# Reading a Helical Interface: A Minibinder Against MoaB

The target is the molybdenum cofactor biosynthesis protein MoaB from Archaea.

Target sequence: MVSLSYSEHKSRAFGDIRFGIVTCSSSRSEALRRGDVVVDESGDLSVSIVTRSGFQVRYRKLVSDDIFDIRYSIVEAAKCGVDILVLIGGTGVSPTDVTVEALKPLMDKEIPGFGELFRKISFEEIGSGAMLSRAFACIAEGMIVFALPGSPHAVALALEKLIIPEAGHLILHLKR

Starting binder sequence: SREEALEKALEEFDREAKRLGIPEDDIEFLRRLMKIQAKAIDDSIGDEAAVKKLRRDYEKALKKYQEDKARQ

Co-folded model of the target and the binder:
């Protein structure tokens, strides 16, 4: 039944899938608010990977490492019709890493396999430091939500190895 | 009860947004966000403190919404 359901779920047109990209960075958010030119390498890379893969970016924002600002952007992305939301940054274990905490009261279901596979792949590349990552995936607000480490390498790894290959399958579990 | 007090506050926020002329779809956005904030309030604080926190969150949401509209 899983393989049959999988086949049935792959019928959605490839270009229909809508991504949201949110970078969580207090320093970049403050610079943007001041009107400075801001370089968001990880966000730019995420947009590039998503669009090269044939998917749309419907929503893009840069927010501070603040639970309220992150939740605001999550609800805003949902209202924009995002299917897959990628939150970049704030997944470590320092006091300012709050992206996972922002998601907790919104989560309908966790996707623990994402975090397990991401840390496995990360371990193969960076070794034991992978244990400090709280990379996380869940279903929330009618979207599949991924919380990723802030580095360009981590973003590329997650998107290219895990998220993009399964995008069509993931969205078929959303009720729209 | 706490749930009743927070729901009353949410209704007051909706009325305030309507008086400010905020479009219906944007009122729905603010209410959806404020329902999340209400659910997330720490159970250990008292009901009066919870309502005050929800009001502060609403004022922050309204300010951010108005700033975002000004930039568009």

Both the complexes and the verdicts on them were computed, not measured in a laboratory.

## Helix 2, near K79 and E141

The first mutant carried two mutations in the binder's helix 2: D to Q at position 25 and F to Q at position 29. D25 had made a hydrogen bond through its backbone to the target's K79, while F29 had lain against the target's Y72, V75, E76 and K79. The pair was ranked far worse than the starting design, which remained the best design so far. Q25 hardly met K79, and Q29 kept V75, E76 and K79 but lost Y72. Glutamine's polar end probably suited the greasy V75 less well than phenylalanine did, although the pair leaves each mutation's share unknown.

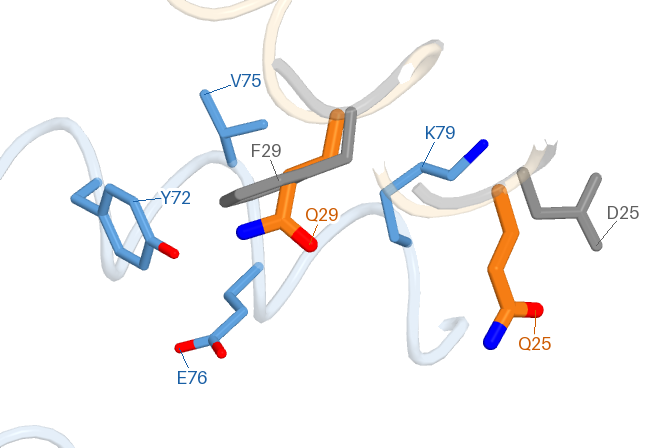
D25Q and F29Q, with the old side chains in gray, the new ones in orange and the target's Y72, V75, E76 and K79 in blue. Dashes in these pictures mark polar contacts in a single prediction; the discussion ignores those that don't recur across predictions.

The next mutant, also built on the starting design, combined R to Q at position 32 in helix 2 with K to T at position 60 in helix 3. R32 had rested on the target's V75 and formed a salt bridge with its E141; K60 had paired with the target's D66 and touched F68. Computed binding stayed about level, so neither mutation was kept. Q32 still met V75 and replaced the salt bridge with a hydrogen bond to E141. T60 kept F68 but gave up D66, and the binder's I36 now reached R71. The surviving contacts may have been enough, though opposite effects could also have cancelled.

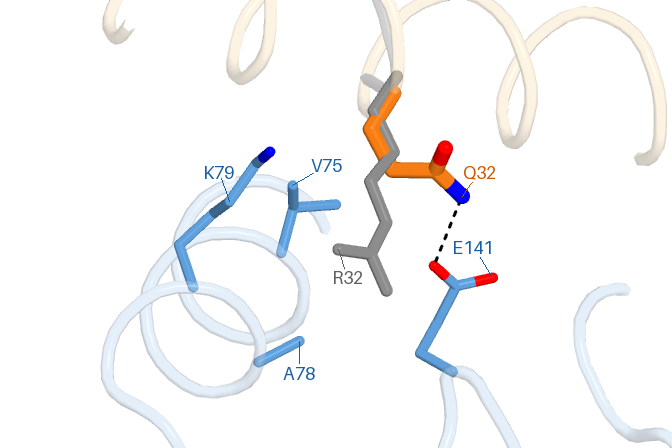
R32Q beside the target's V75, A78, K79 and E141.

Position 29 changed again in the third mutant, this time from F to H, together with R to Y at position 32. The starting residues had the contacts already described: F29 with Y72, V75, E76 and K79, and R32 with V75 and E141. The modelled interface deteriorated badly, and the starting design was retained. H29 touched only V75 and K79. Y32 held on to V75 and hydrogen-bonded to E141, while the binder's K64 gained F68 and a salt bridge with D69. Those gains did not rescue the design. One plausible reason is that histidine, like glutamine, is more polar than phenylalanine, but the tyrosine may have contributed.

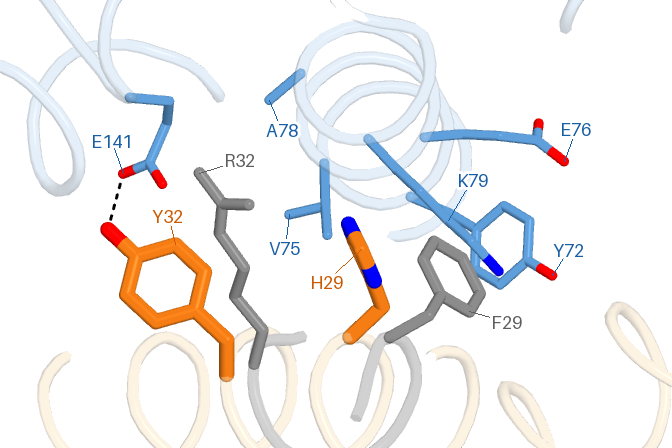
F29H and R32Y beside the target's Y72, V75, E76, A78, K79 and E141.

## Position 36, near L106 and E141

A single mutation came next: I to K at position 36, in helix 2. In the starting design, I36 lay against the target's L106 and E141. The mutant was ranked worse and was set aside. Yet K36 touched the same two residues and added a salt bridge with E141, and the binder's D26 gained another with K79. New charge pairs, then, did not guarantee a better prediction. A likely cost was placing a charged group where an oily side chain had met L106.

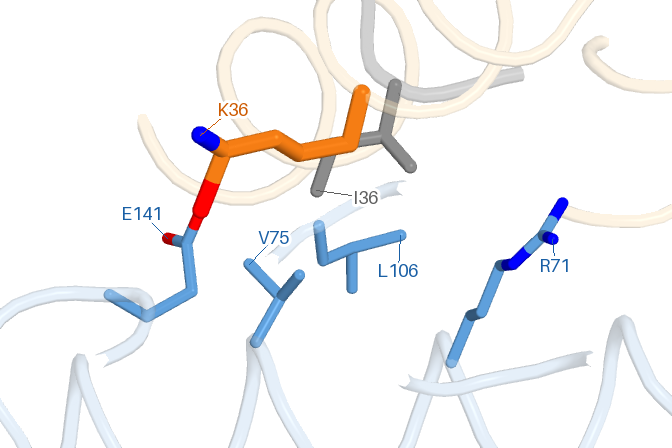
I36K beside the target's R71, V75, L106 and E141.

The opposite charge followed, with I to E at position 36 joined by A to S at position 61 in helix 3. I36 had its contacts with L106 and E141, and A61 sat against the target's F68. This pair, too, was predicted to impair binding, and the starting design stood. E36 still met L106 and E141, but its negative charge now lay close to E141's own. S61 hardly met the target, L33 lost F68, and K60 lost its salt bridge with D66. Like charges repel, which probably hurt at position 36; the serine's part cannot be separated.

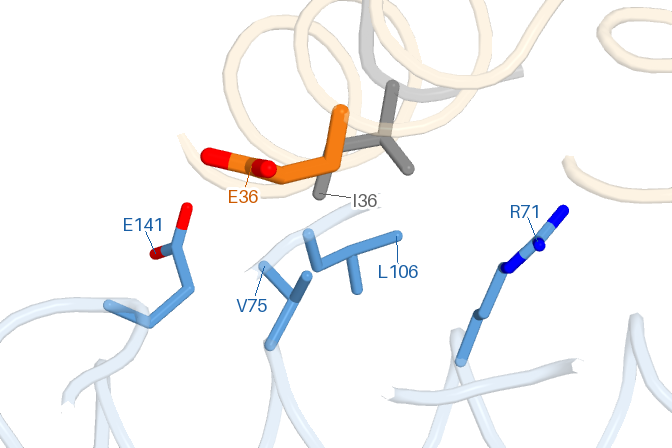
I36E beside the target's R71, V75, L106 and E141.

Another mutant kept position 36 nonpolar but made it larger and aromatic, with I to F. The residue being replaced had again touched L106 and E141. The result was a predicted loss, and isoleucine stayed. F36 met both of those residues and V75 as well, while the binder's A40 lost its contact with the target's P105. More contacts did not mean a better ranking here. Phenylalanine's greater bulk may have been harder to accommodate than isoleucine's compact side chain.

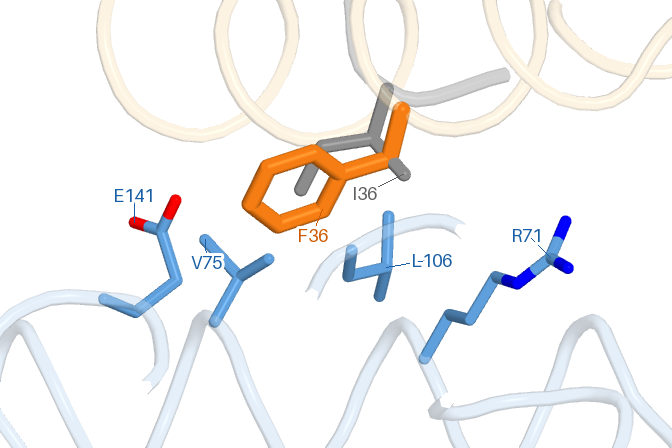
I36F beside the target's R71, V75, L106 and E141.

At the same position, I to N put in a small, polar, uncharged side chain in place of the one that had rested on L106 and E141. The mutant ranked worse, leaving the starting design in place. N36 still touched L106 and formed a hydrogen bond with E141. That bond apparently did not repay the loss of isoleucine's nonpolar surface, much as the salt bridge had not repaid it for lysine.

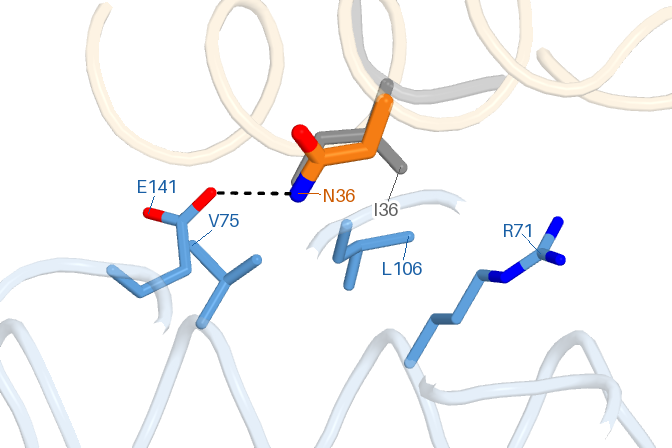
I36N beside the target's R71, V75, L106 and E141.

## Helix 3 near F68, and the outer positions

The next mutant paired A to G at position 40 in helix 2 with K to M at position 60 in helix 3. A40 had touched the target's P105; K60 had contacted F68 and formed a salt bridge with D66. Predicted binding was essentially unchanged, and the mutations were not carried forward. G40 made only slight contact with R71 and P105. M60 stayed against F68 without the salt bridge, and I36 gained contact with R71. Methionine's nonpolar surface may have made up for the missing charge, but the glycine makes this uncertain.

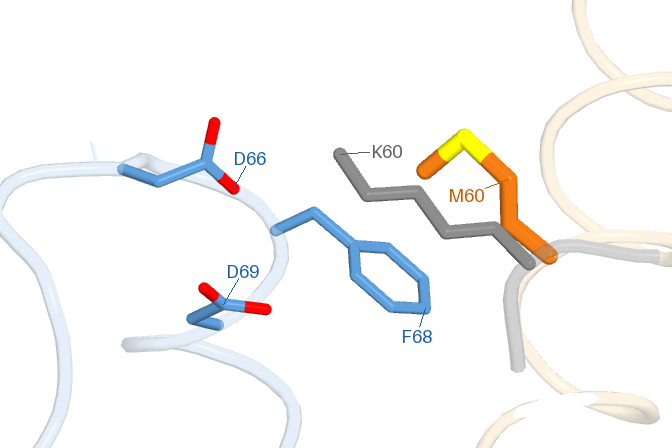
K60M beside the target's D66, F68 and D69.

Two mutations away from the target were then combined: E to K at position 11 in helix 1 and Y to F at position 58 in helix 3. Neither original residue had a steady contact with the target. The mutant was ranked about the same, so the starting design remained the reference. K11 and F58 had no steady contact either, which fits the lack of change. Even reversing a charge, as at position 11, need not matter much when no partner is near.

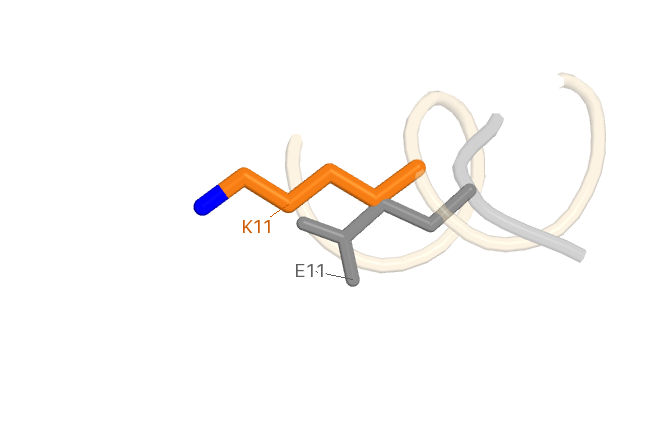
E11K, with no target residue close enough to be drawn.

## The middle of helix 2

Position 29 returned with a single mutation, F to M. F29 had touched the target's Y72, V75, E76 and K79. The modelled interface improved, and M29 became part of the best design so far. The new side chain met V75, E76 and K79, though not Y72. Nearby, D25 touched K79, D26 formed a salt bridge with it, and I36 reached R71; in exchange, R32 lost V75 and K60 lost its salt bridge with D66. Methionine is nonpolar like phenylalanine but slimmer and more flexible, which may have let it settle better on this mixed surface.

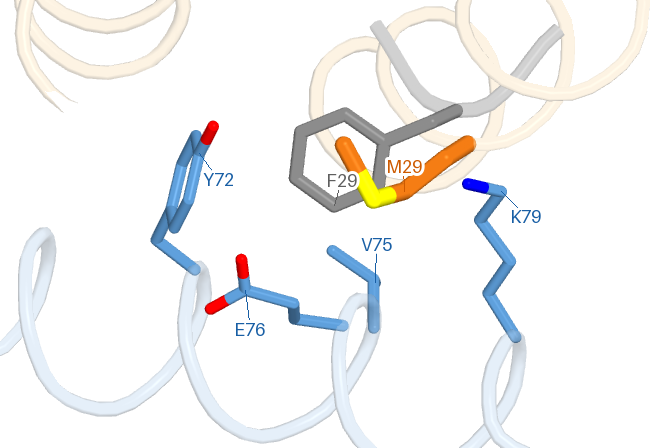
F29M beside the target's Y72, V75, E76 and K79.

With M29 in place, the following mutant carried L to N at position 33 and Q to Y at position 37. L33 had lain against the target's F68, R71, Y72 and V75, while Q37 touched F68 and hydrogen-bonded to R71. Computed binding went down sharply, and both original residues were retained. The model could not place either new side chain with confidence, so there are no reliable new contacts to compare. Polar asparagine is a poor match for a largely nonpolar contact, but the tyrosine could share the blame.

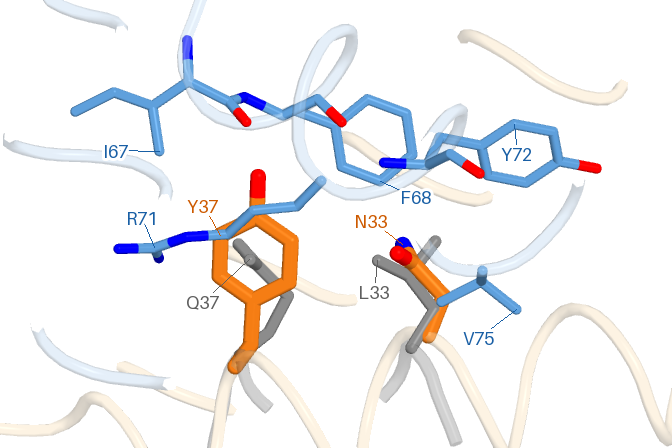
L33N and Q37Y beside the target's I67, F68, R71, Y72 and V75.

Next, R to D at position 32 was combined with D to N at position 57 in helix 3. In the M29 design, R32 formed a salt bridge with the target's E141 and a hydrogen bond to its backbone; D57 touched F68. The mutant ranked far worse and was dropped. D32 turned to K79, making a salt bridge there, and E28 made one too. D26 lost its own with K79, and D68 lost one with the target's K61. N57 still touched F68. The contacts show a reshuffling of charge pairs but do not settle which change did the damage.

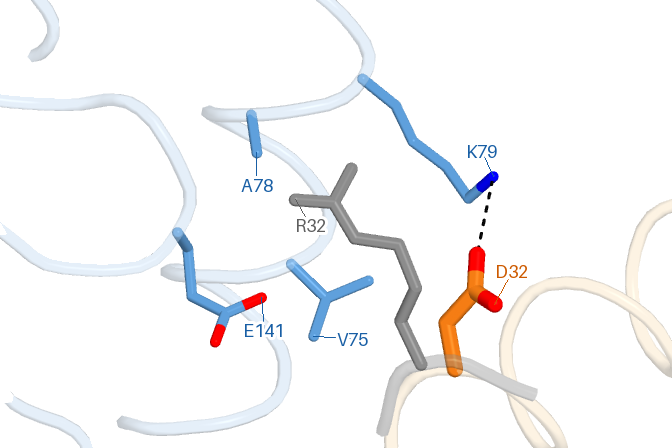
R32D beside the target's V75, A78, K79 and E141.

A further single mutation replaced E with A at position 28. E28 had bridged to K79 in the starting design, but in the M29 design it had no steady contact with the target. The outcome was roughly neutral, and E28 stayed. A28 also lacked a steady contact. Elsewhere, R32 exchanged its hydrogen bond to E141's backbone for packing against that residue, and I36 lost R71. Removing a charge that had no steady partner probably cost little.

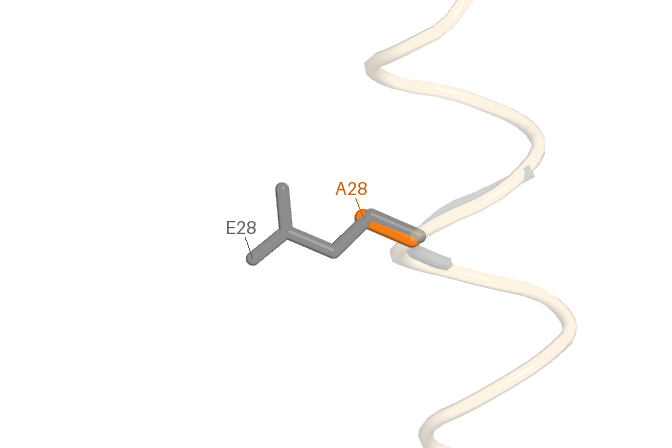
E28A, with no target residue close enough to be drawn.

## Helix 3, near D66 and Y72

Two helix 3 mutations were made together on the M29 design: K to R at position 60 and K to I at position 64. K60 had touched the target's F68. K64 had touched Y72, with its positive charge close to that of the target's K61. The pair gave a predicted gain, and both mutations joined M29 in the best design so far. R60 kept F68 and formed salt bridges with D66 and D69, while I64 lay against F68 and Y72. A61 also gained Y72, though A40 lost P105. Opposite charges at 60 and a nonpolar side chain at 64 both suit their surroundings, but the gain cannot be divided between them.

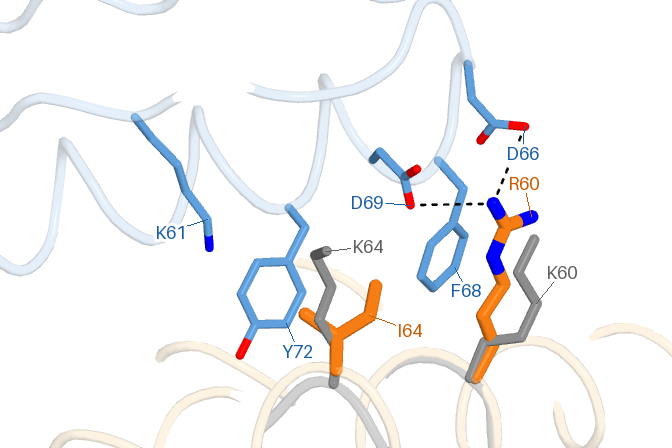
K60R and K64I beside the target's K61, D66, F68, D69 and Y72.

The loop after helix 2 then changed, with I to M at position 45. I45 had no steady contact with the target. Predicted binding held about steady, so isoleucine was kept. M45 made no steady contact either, consistent with a swap between two nonpolar residues away from the interface.

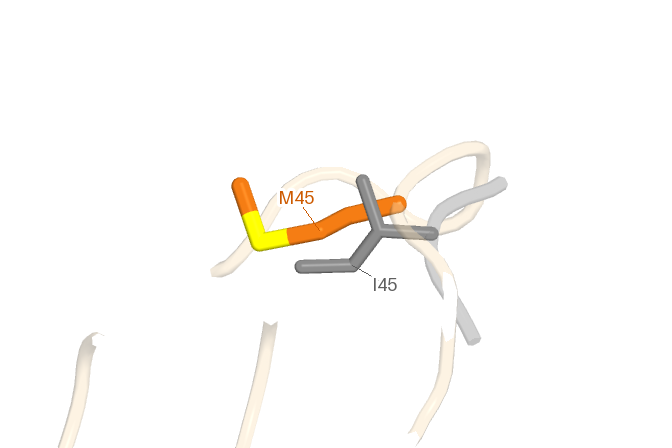
I45M, with no target residue close enough to be drawn.

## The two helices on the final surface patch

Position 33 was revisited with L to K, this time alone. L33 still covered the target's F68, R71, Y72 and V75. The mutant was predicted to impair binding severely, and leucine stayed. K33 had no reliably modelled position. Here the effect belongs to one mutation: a positive charge had replaced an oily side chain among mostly nonpolar neighbors and close to the positively charged R71, a likely double penalty.

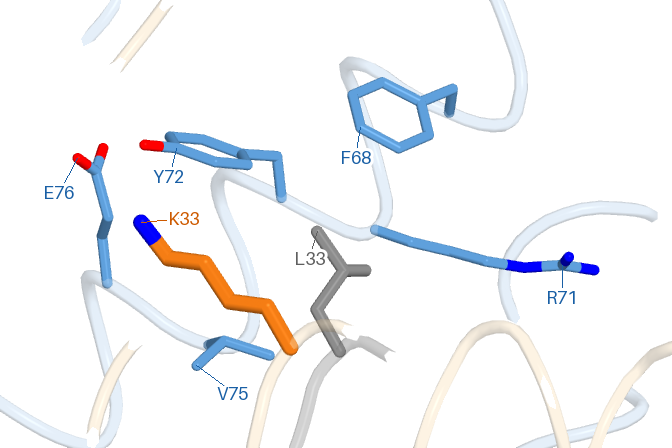
L33K beside the target's F68, R71, Y72, V75 and E76.

Another mutant changed M to F at position 29 and R to K at position 60. M29 had met V75, E76 and K79, while R60 touched F68 and formed salt bridges with D66 and D69. Both mutations restored starting residues, leaving I64 as the sole difference from the original binder. The double mutant was ranked worse and was not adopted. F29 regained Y72, and K60 kept both salt bridges and F68, so a count of contacts does not explain the loss. The result agrees with the earlier preference for methionine at 29, without proving that position 29 alone was responsible.

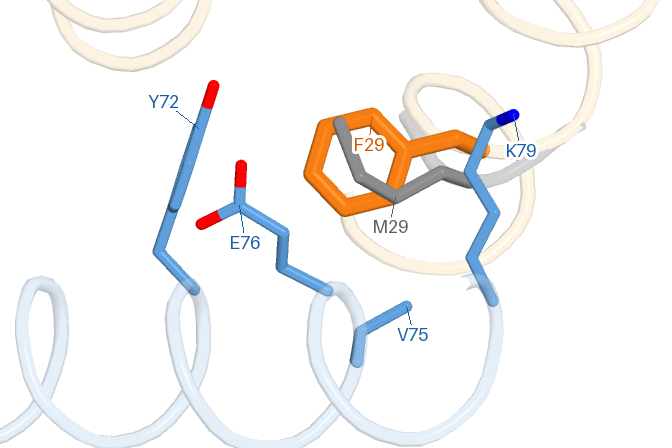
M29F beside the target's Y72, V75, E76 and K79.

A single charge reversal, R to E at position 32, was made on the same best design. R32 had touched V75 and E141 and formed a salt bridge with E141. The prediction barely moved, and arginine was retained. E32 still touched both residues, although its negative charge lay close to E141's. Repulsion might have been expected to show; the contacts do not explain why it did not.

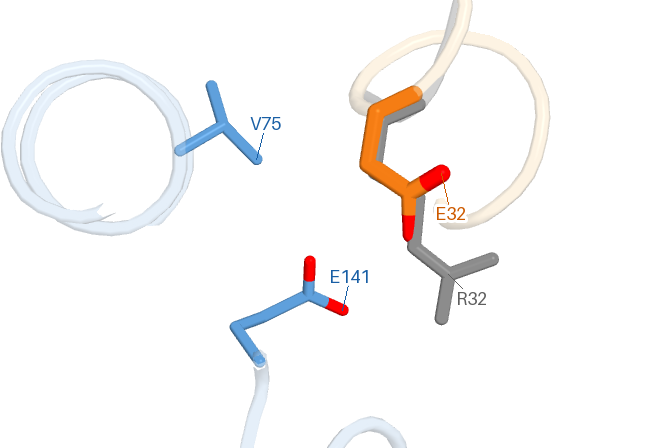
R32E beside the target's V75 and E141.

The best design overall therefore carried three mutations, F29M, K60R and K64I, and was ranked better than the starting binder.

Final binder sequence: SREEALEKALEEFDREAKRLGIPEDDIEMLRRLMKIQAKAIDDSIGDEAAVKKLRRDYERALKIYQEDKARQ

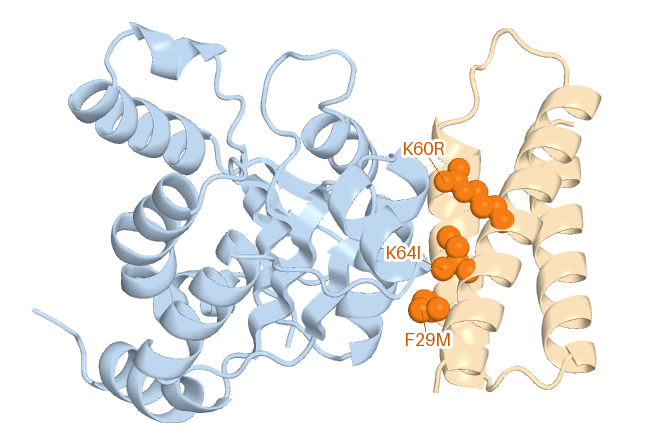
The whole final complex, with the target in pale blue, the binder in pale orange and the side chains that differ from the start as orange spheres.

## What this target wants from a binder

The predictions favor a nonpolar core on helix 2. Position 33 needs leucine's oily surface against F68, R71, Y72 and V75; lysine alone was heavily penalized there. Position 36 favors isoleucine: lysine, asparagine and phenylalanine each ranked worse alone, as did glutamate in a pair. Position 29 favors methionine over phenylalanine, and the polar residues tried there fared badly, though always with a partner mutation.

On helix 3, the predictions favor arginine at 60, facing D66 and D69, with isoleucine at 64 against F68 and Y72. These were gained together, so their separate worth is open. Threonine and methionine at 60 were about neutral within pairs, which suggests that its salt bridge is helpful at most, not essential.

Position 32 is harder to read. Glutamate was neutral alone and glutamine neutral in a pair, so the salt bridge with E141 seems dispensable; the poor results with tyrosine and aspartate came in pairs. Q37, which hydrogen-bonds to R71, is best left alone, since its only replacement was tested beside a damaging change at 33.

The main thing to avoid is putting polar or charged side chains at 29, 33 or 36, even when they offer a new hydrogen bond or salt bridge. Positions without steady target contact, such as 11, 28, 45 and 58, offered no predicted gain in the changes tried.